An arginine set among leucines, a valine and an alanine marks the helical binding site on the target, cilia- and flagella-associated protein 141 from Neopterygii. The binder is a 63-residue minibinder with three helices. All structures and outcomes here are computed predictions, untested by experiment.

Target sequence: MSLFGVSQHRSGNKLVQRERDRIQKDEELKTRAEELESMKALATEVEFQSSSQAGSARDQRSLKRAQEGELRLARAALTMVRRAALQELLEQEHRQYAQELSRLGKAFYLQRR

Starting binder: MSEREKVFKRLIELIDEAKELLKEIYNARKNGESVDKIRKSKPFKKFWSSSKKLEKMLDKLLS

Structure prediction before any mutation:
């Protein structure tokens, strides 16, 4: 089975690790898409129910608190949608920023503008 | 249409835009491309702009 002991193909272990990382990233993206579908279903249900807001006239303060609660849920959902859509981009930007800060720290001590 | 209904309508639209952006990220990874180009793409710009507008709307209504 081996190609005559070409153990210099130690990249075989790296290839297995890269494929494992790719599979995990793909699963994470699928999970993000499923989360988005779930959030959309919930948001759609809330939007539909809002057309029947004939609340009791006795307690407008309670109605206002309920509406405010729904808006806070929408704010939380916005945060979750941003995370689901942008997590990979944010992680890459963080790595690039950390690398750039390291370079600029050294250049700053040697070079002034 | 009430301000609350507008919020949830925009949230639904934003989620659809997020799904389009996620497809772009997946395609970039599948093709071995850097995701850096995504920040300049039309799906990213649309999603980000929409998310900022929704955030402003929510901040105003909840402040």
């Amino acid at each position: 089975m081996s190609l005559f002991g070409v153990s210099q193909h130690r990249s075989g272990n790296k290839l297995v690790q890269r494929e494992r990382d790719r599979i995990q990233k793909d699963e994470e993206l699928k999970t993000r898409a499923e989360e988005l579908e779930s959030m959309k279903a919930l948001a759609t249900e809330v939007e539909f129910q809002s057309s029947s807001q004939a609340g009791s006239a006795r307690d407008q303060r309670s109605l206002k608190r309920a509406q405010e609660g729904e808006l806070r849920l929408a704010r939380a959902a916005l945060t979750m949608v941003r995370r689901a859509a942008l997590q990979e981009l944010l992680e890459q930007e963080h790595r690039q920023y950390a690398q750039e800060l390291s370079r600029l720290g050294k250049a700053f001590y040697l070079q002034r503008r | 249409m009430s301000e609350r209904e507008k919020v949830f309508k925009r949230l639904i639209e934003l989620i659809d835009e997020a799904k389009e952006l996620l497809k772009e990220i997946y395609n970039a990874r599948k093709n071995g491309e850097s995701v850096d180009k995504i920040r300049k793409s039309k799906p990213f710009k649309k999603f980000w702009s929409s998310s900022k507008k929704l955030e402003k709307m929510l901040d105003k209504l909840l402040s």

Each variant is built on the best design so far, called the reference, and compared with it. Replacements are always in the binder.

## Variant 1: E5Q+K19R

Binder E5 rests on target S50. Binder K19 lies against target L36 and forms a salt bridge with E37, close to the like-charged K40. Relative to the reference, E5Q+K19R makes a better predicted binder.

R19 keeps the lysine's contacts, while Q5 hydrogen-bonds to target E47 and touches S51. Removing a negative charge near E47 may be what helps, though neither replacement is tested alone. Both carry forward.

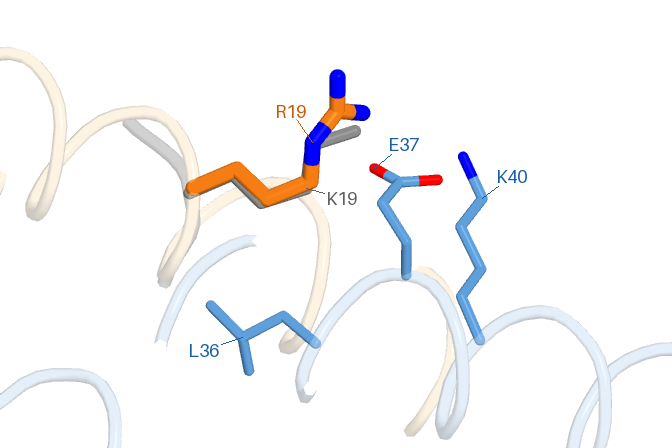
K19R beside target L36, E37 and K40, with the old side chain gray, the new one orange and target residues blue. Each close-up shows one of several predicted models, with close polar atoms joined by dashes; the text counts only contacts that most of the models share.

## Variant 2: I12V+R19Y

Binder I12 covers target K40, A43, T44 and E47, and binder R19 pairs with target E37. The prediction for I12V+R19Y versus the reference: worse.

V12 reaches only K40 and A43, Y19 trades the salt bridge for hydrogen bonds to target A33 and E37, and binder Q5 lets go of E47. Thinner packing at position 12 is one plausible cause.

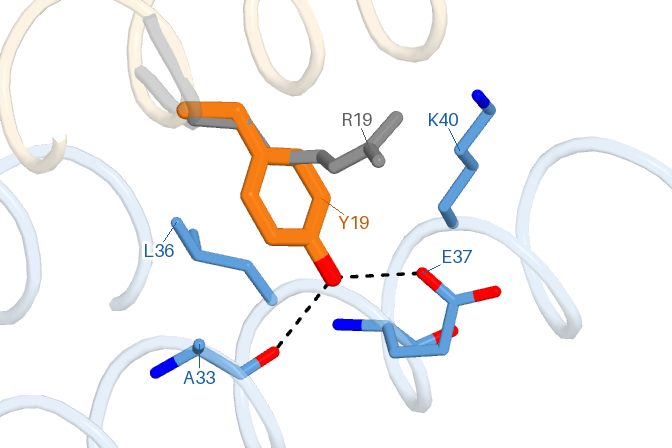
R19Y with target A33, L36, E37 and K40.

## Variant 3: F8L+K9E+L11Y

Binder F8 sits among target A43, V46, E47, E70 and A74. Nearby, K9 touches target E47, and L11 meets target A43 and A77. With F8L+K9E+L11Y, the binder likely ranks far below the reference.

No reliable bound arrangement emerges, so the new contacts are unknown. Leucine may underfill the phenylalanine's space, glutamate may repel E47, and tyrosine may crowd the alanines.

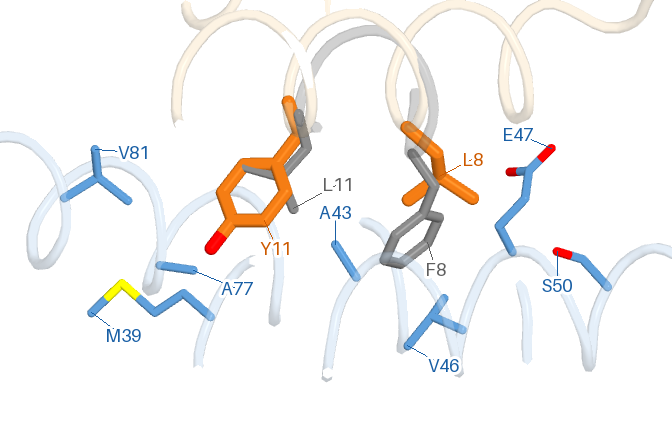
L11Y and F8L with target residues including A43, V46, E47 and A77.

## Variant 4: R19L+D36Q

Binder R19 bridges to target E37 but sits near the positive K40, while D36, on binder helix 2, has no lasting partner. Relative to the reference, R19L+D36Q is predicted to improve binding.

L19 lies on target A33, L36 and E37, and Q36 grazes target L89, Q92, E93 and Q96. The salt bridge appears dispensable, perhaps because leucine offers nonpolar packing without repelling K40. This variant becomes the reference.

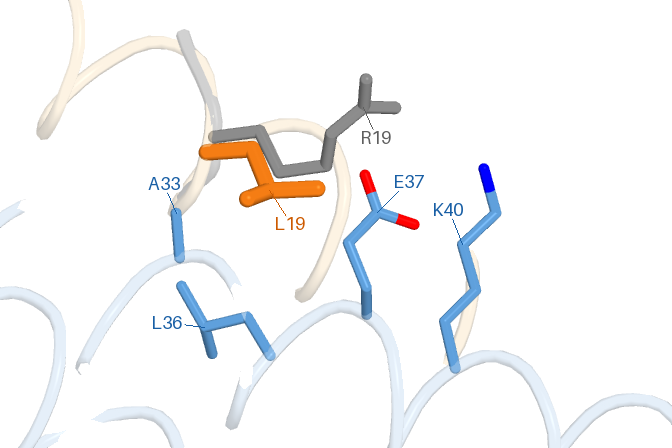
R19L with target A33, L36, E37 and K40.

## Variant 5: F47I+L61F+L62I

On binder helix 3, F47 spans target V81, R82, A85 and L86. Binder L61 and L62 both touch target L71, with L62 also reaching R72. Modelled result for F47I+L61F+L62I against the reference: worse.

I47 only brushes V81 and A85, F61 finds no stable contact, and I62 keeps L71 alone. All three lose packing, so any of them could contribute.

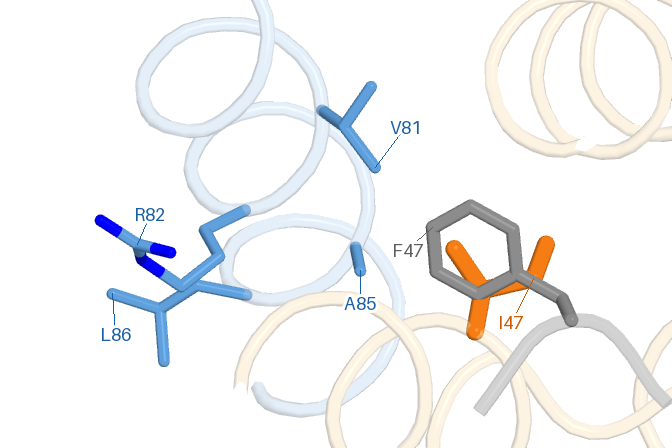
F47I with target V81, R82, A85 and L86.

## Variant 6: R4S+K9R+I25Y

Binder R4 pairs with target E70, hydrogen-bonds to S50 and Q53, and touches Q67 and L71. Binder K9 leans on target E47, and I25 on target L29 and E88. With R4S+K9R+I25Y, the design is expected to rank above the reference.

S4 hydrogen-bonds to E70, and R9 forms a salt bridge with E47. Y25 keeps the old contacts, adds target A85 and L89, and hydrogen-bonds to the A85 backbone. The new charge pair and the broader ring across two target helices could each explain the gain. All three replacements carry forward.

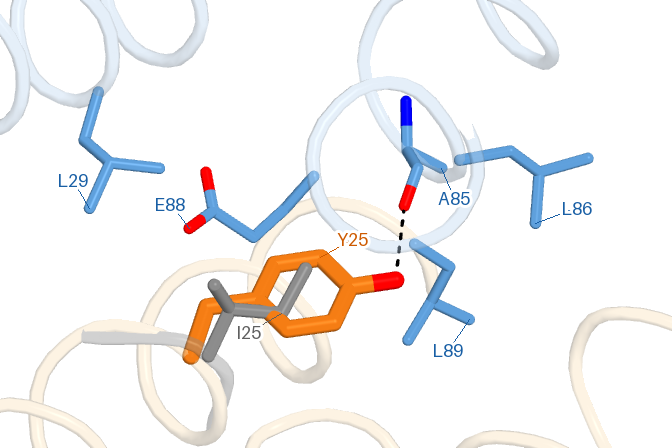
I25Y with target L29, A85, L86, E88 and L89.

## Variant 7: I15N+L54Y

Binder I15 nestles among target L36, M39, K40 and V81, while L54 skims target L78. Relative to the reference, I15N+L54Y makes a far poorer predicted binder.

N15 retains only L36 and K40, although Y54 now rests on L78. A polar amide in this largely nonpolar patch probably sheds its water for little return, but the bulky tyrosine may share the blame.

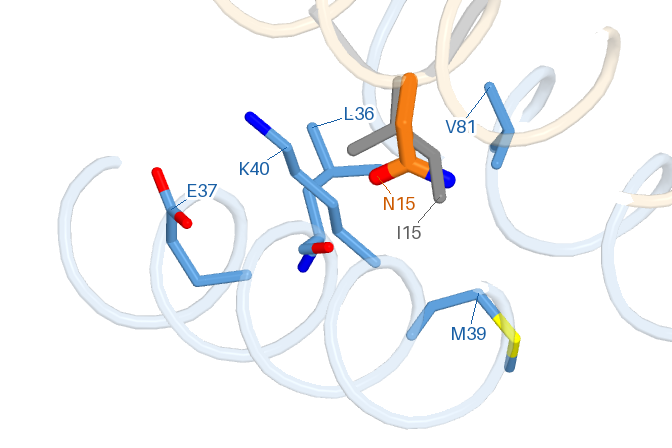
I15N with target L36, E37, M39, K40 and V81.

## Variant 8: F8T+I12N+S51A

Binder F8 contacts target A43, V46, E47, E70, L73 and A74, and I12 covers target K40, A43 and T44. Binder S51 hydrogen-bonds to target R82. The prediction for F8T+I12N+S51A versus the reference: far worse.

T8 reaches just A43 and E47, N12 hardly meets its neighbours, and A51 touches R82 without hydrogen bonds. Lost hydrophobic bulk on helix 1 seems the likeliest cause, though the effects cannot be separated.

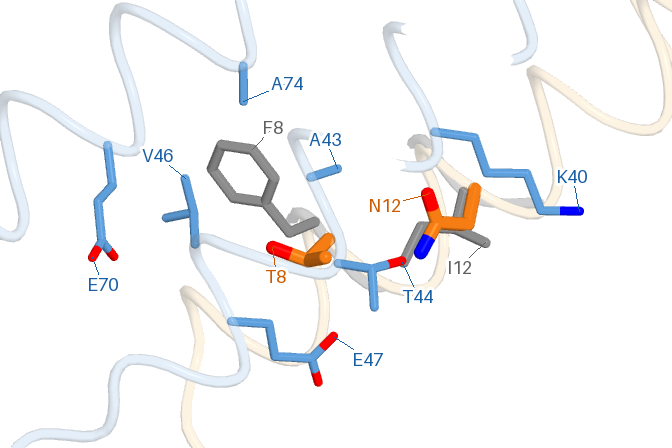
F8T and I12N with target residues including K40, A43, V46, E47 and A74.

## Variant 9: V7W+F44S

Binder V7 touches target L71, and F44 lies across target L86 and L89. With V7W+F44S, the binder likely ranks below the reference.

W7 shifts to target A74 and L78, while S44 holds no steady contact. Uncovering the two leucines plausibly costs more than tryptophan returns, and the large indole may also disturb nearby packing.

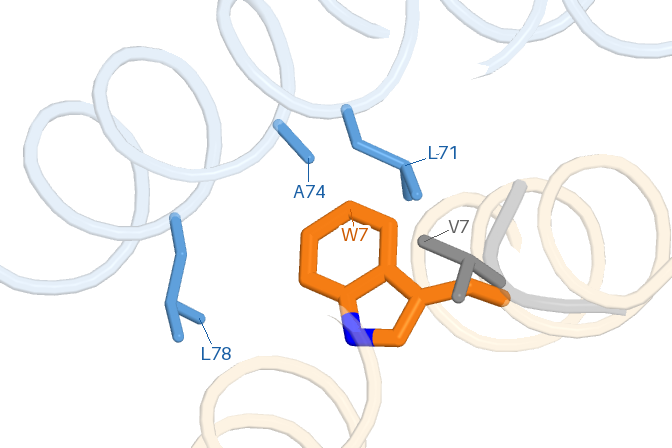
V7W with target L71, A74 and L78.

## Variant 10: Q36E+W48M

Binder Q36 hydrogen-bonds to the backbone of target L89 and touches Q92, while W48 grazes target L86. Relative to the reference, Q36E+W48M makes an equivalent predicted binder.

E36 only skims target Q92 and Q96, and M48 settles on L86. These positions may be peripheral, or small effects may cancel. The reference stays.

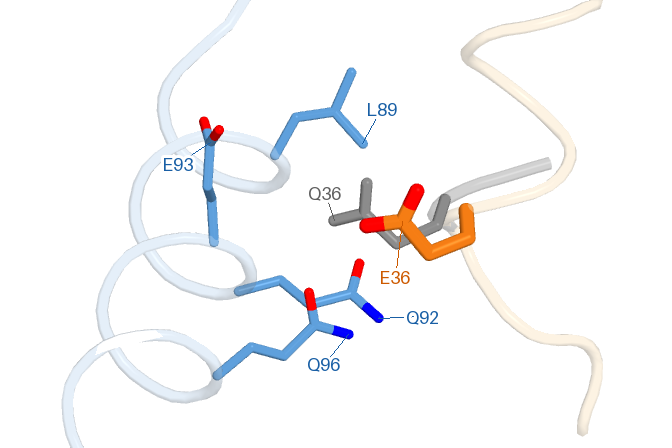
Q36E with target L89, Q92, E93 and Q96.

## Variant 11: S51W+L62M

Binder S51 hydrogen-bonds to target R82, and L62 sits against target L71, R72 and R75. Computed result for S51W+L62M against the reference: equivalent.

W51 lies on target L78 and R82 and bonds to the L78 backbone, while M62 keeps the leucine's partners. Binder E55 loses its salt bridge to R82, which may offset the added packing. Neither replacement is kept.

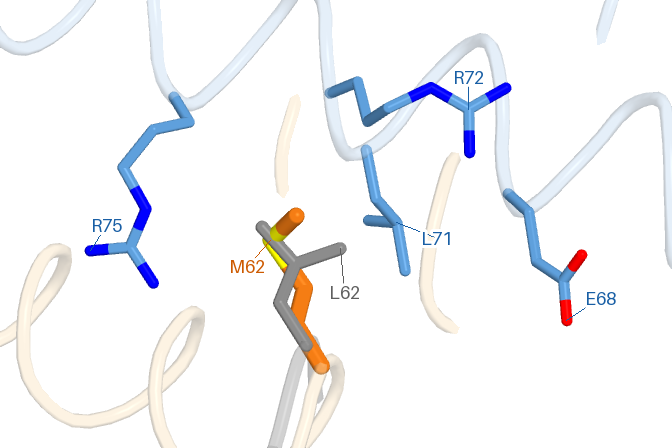
L62M with target E68, L71, R72 and R75.

## Variant 12: S2Y+Q36L+F44N

Binder S2, in the opening loop, hydrogen-bonds to target S50. Q36 engages target L89 and Q92, and F44 covers target L86 and L89. With S2Y+Q36L+F44N, the design is expected to rank below the reference.

None of the new residues makes a lasting contact, and binder Y25 loses target A85 and E88. As in variant 9, a polar residue at 44 accompanies a decline, suggesting that the leucines need nonpolar cover.

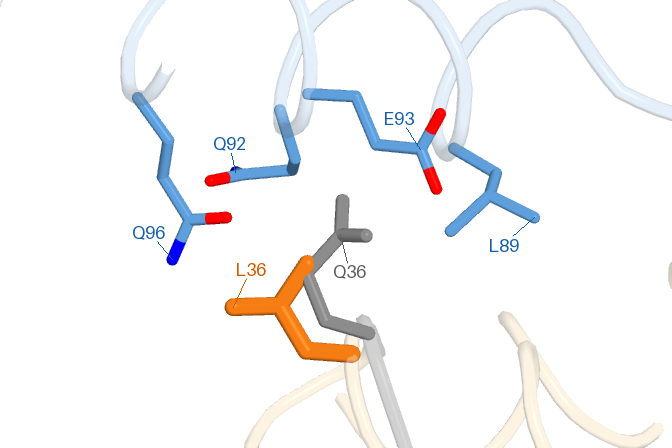
Q36L with target L89, Q92, E93 and Q96.

## Variant 13: I15V+D59E

Binder I15 touches target L36, M39, K40 and V81, and D59 pairs with target R75. Relative to the reference, I15V+D59E leaves predicted binding about the same.

E59 drops the salt bridge. V15 loses M39 and V81, just as asparagine did, so those lost contacts alone do not explain variant 7; polarity or L54Y more likely does. The reference is unchanged.

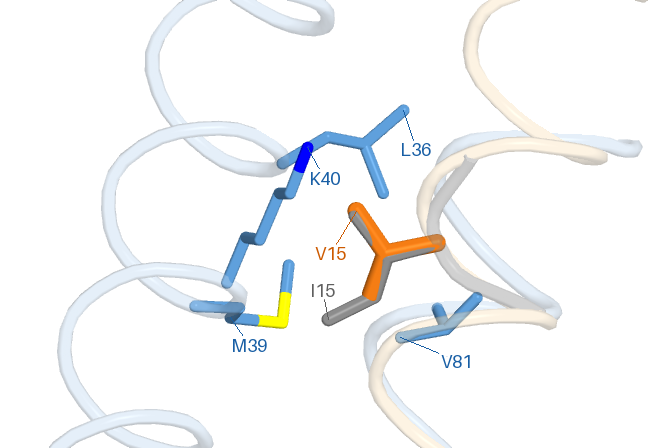
I15V with target L36, M39, K40 and V81.

## Variant 14: L22I+R39Q

Binder L22 rests on target R32, A33 and L36, while R39 touches target L89 and bridges to E93. The prediction for L22I+R39Q versus the reference: equivalent.

I22 moves to target L29, and Q39 keeps L89 without the bridge. That charge pair probably adds little, as is common where water can compete. The variant is not adopted.

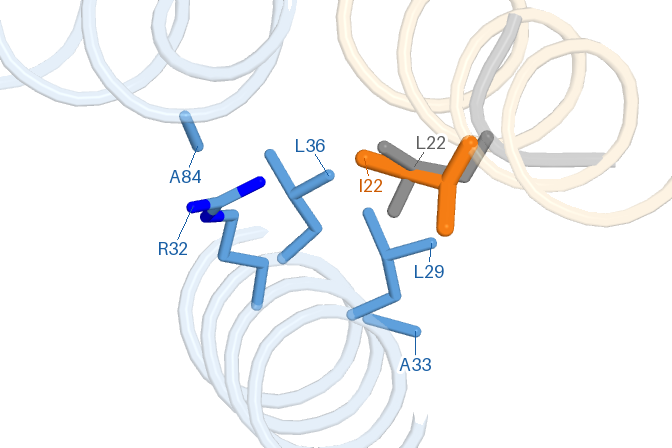
L22I with target L29, R32, A33, L36 and A84.

## Variant 15: S2L+Q5E+L58Y

Binder S2 and Q5 hydrogen-bond to target S50 and E47, respectively, and L58 meets target L71, A74 and R75. With S2L+Q5E+L58Y, the binder likely ranks below the reference.

L2 disengages and Y58 misses A74. E5 makes a backbone hydrogen bond with S50 but brings its negative charge close to E47. Repulsion there would agree with variant 1, although it is not isolated.

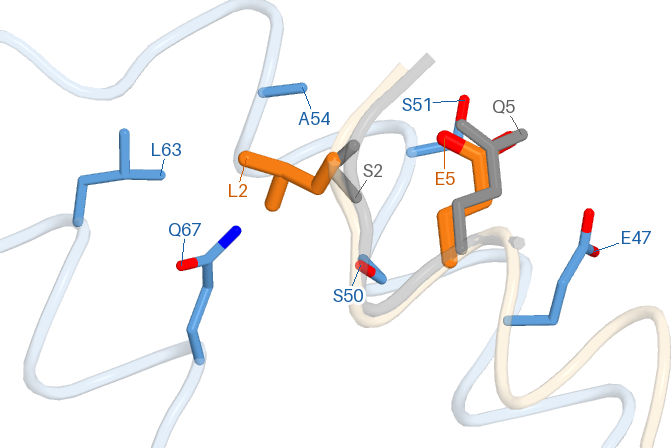
Q5E and S2L with target residues including E47, S50 and S51.

## Variant 16: Y25E+F44Y+L58P

Binder Y25 spans target L29, A85, E88 and L89. F44 covers target L86 and L89, and L58 touches target L71, A74 and R75. Relative to the reference, Y25E+F44Y+L58P is modelled as an equivalent binder.

Y44 preserves the ring's contacts. E25 loses A85 and L89 and sits near the like-charged E88, but a new salt bridge to target R32 may compensate. P58 only brushes L71 and R75, and the contacts do not explain why a helix-straining proline is tolerated. The reference stands.

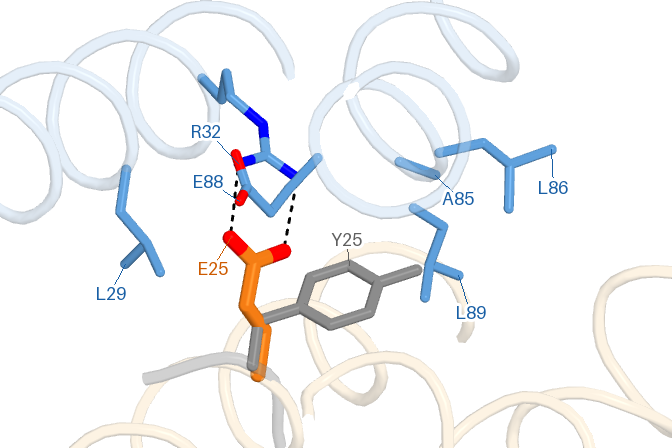
Y25E with target residues including L29, R32, A85 and E88.

## Variant 17: L19V+L62Q

Binder L19 lies on target A33 and L36, and L62 on target L71, R72 and R75. Computed result for L19V+L62Q against the reference: equivalent.

V19 keeps L36, while Q62 keeps L71 and hydrogen-bonds to R75, which may make up for the reduced packing. Neither replacement carries forward.

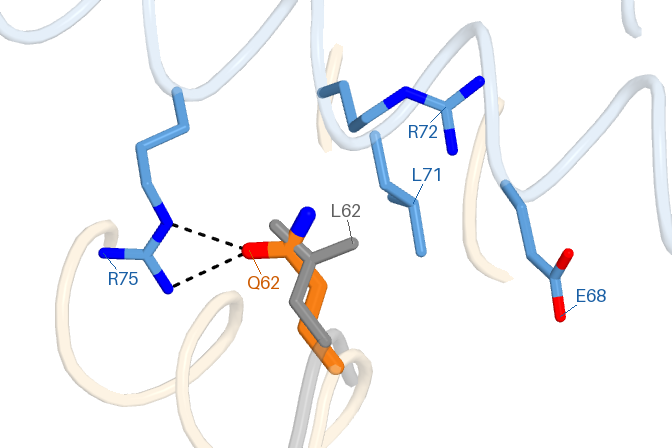
L62Q with target E68, L71, R72 and R75.

## What the target wants

The best design is variant 6, which differs from the start by R4S+E5Q+K9R+K19L+I25Y+D36Q. It is predicted to bind far better than the starting design, with a confidently modelled interface.

Final binder: MSESQKVFRRLIELIDEALELLKEYYNARKNGESVQKIRKSKPFKKFWSSSKKLEKMLDKLLS

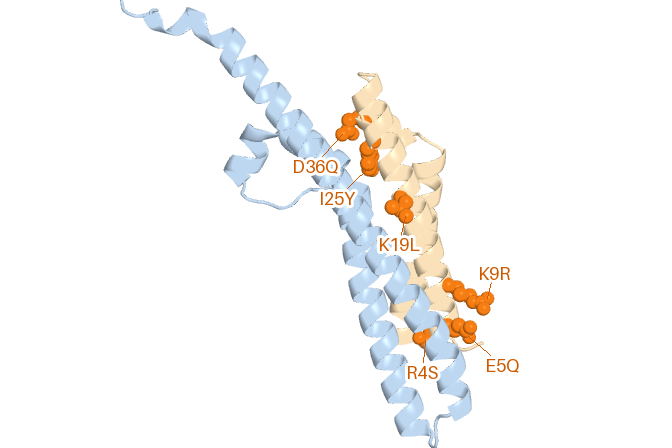
The whole final complex, with the target pale blue, the binder pale orange and side chains that differ from the start as orange spheres.

The predictions favor a nonpolar stripe along binder helix 1: phenylalanine at 8, between target A43 and A74, followed by aliphatic residues at 11, 12, 15, 19 and 22. On helix 3 they favor aromatic rings at 44 and 47, covering the target from V81 to L89. Around this core, the best design places glutamine at 5 and arginine at 9 beside target E47, serine at 4 beside target E70, and tyrosine at 25 over target A85. Because replacements always come in groups, each preference is an inference.

Binder positions 25, 36, 48, 51 and 62 appear more flexible, and the salt bridges from 19, 39 and 59 look expendable. The predictions argue against shrinking the side chains at 8, 12 or 47, putting small polar residues at 8, 12, 15 or 44, and placing a negative charge next to target E47.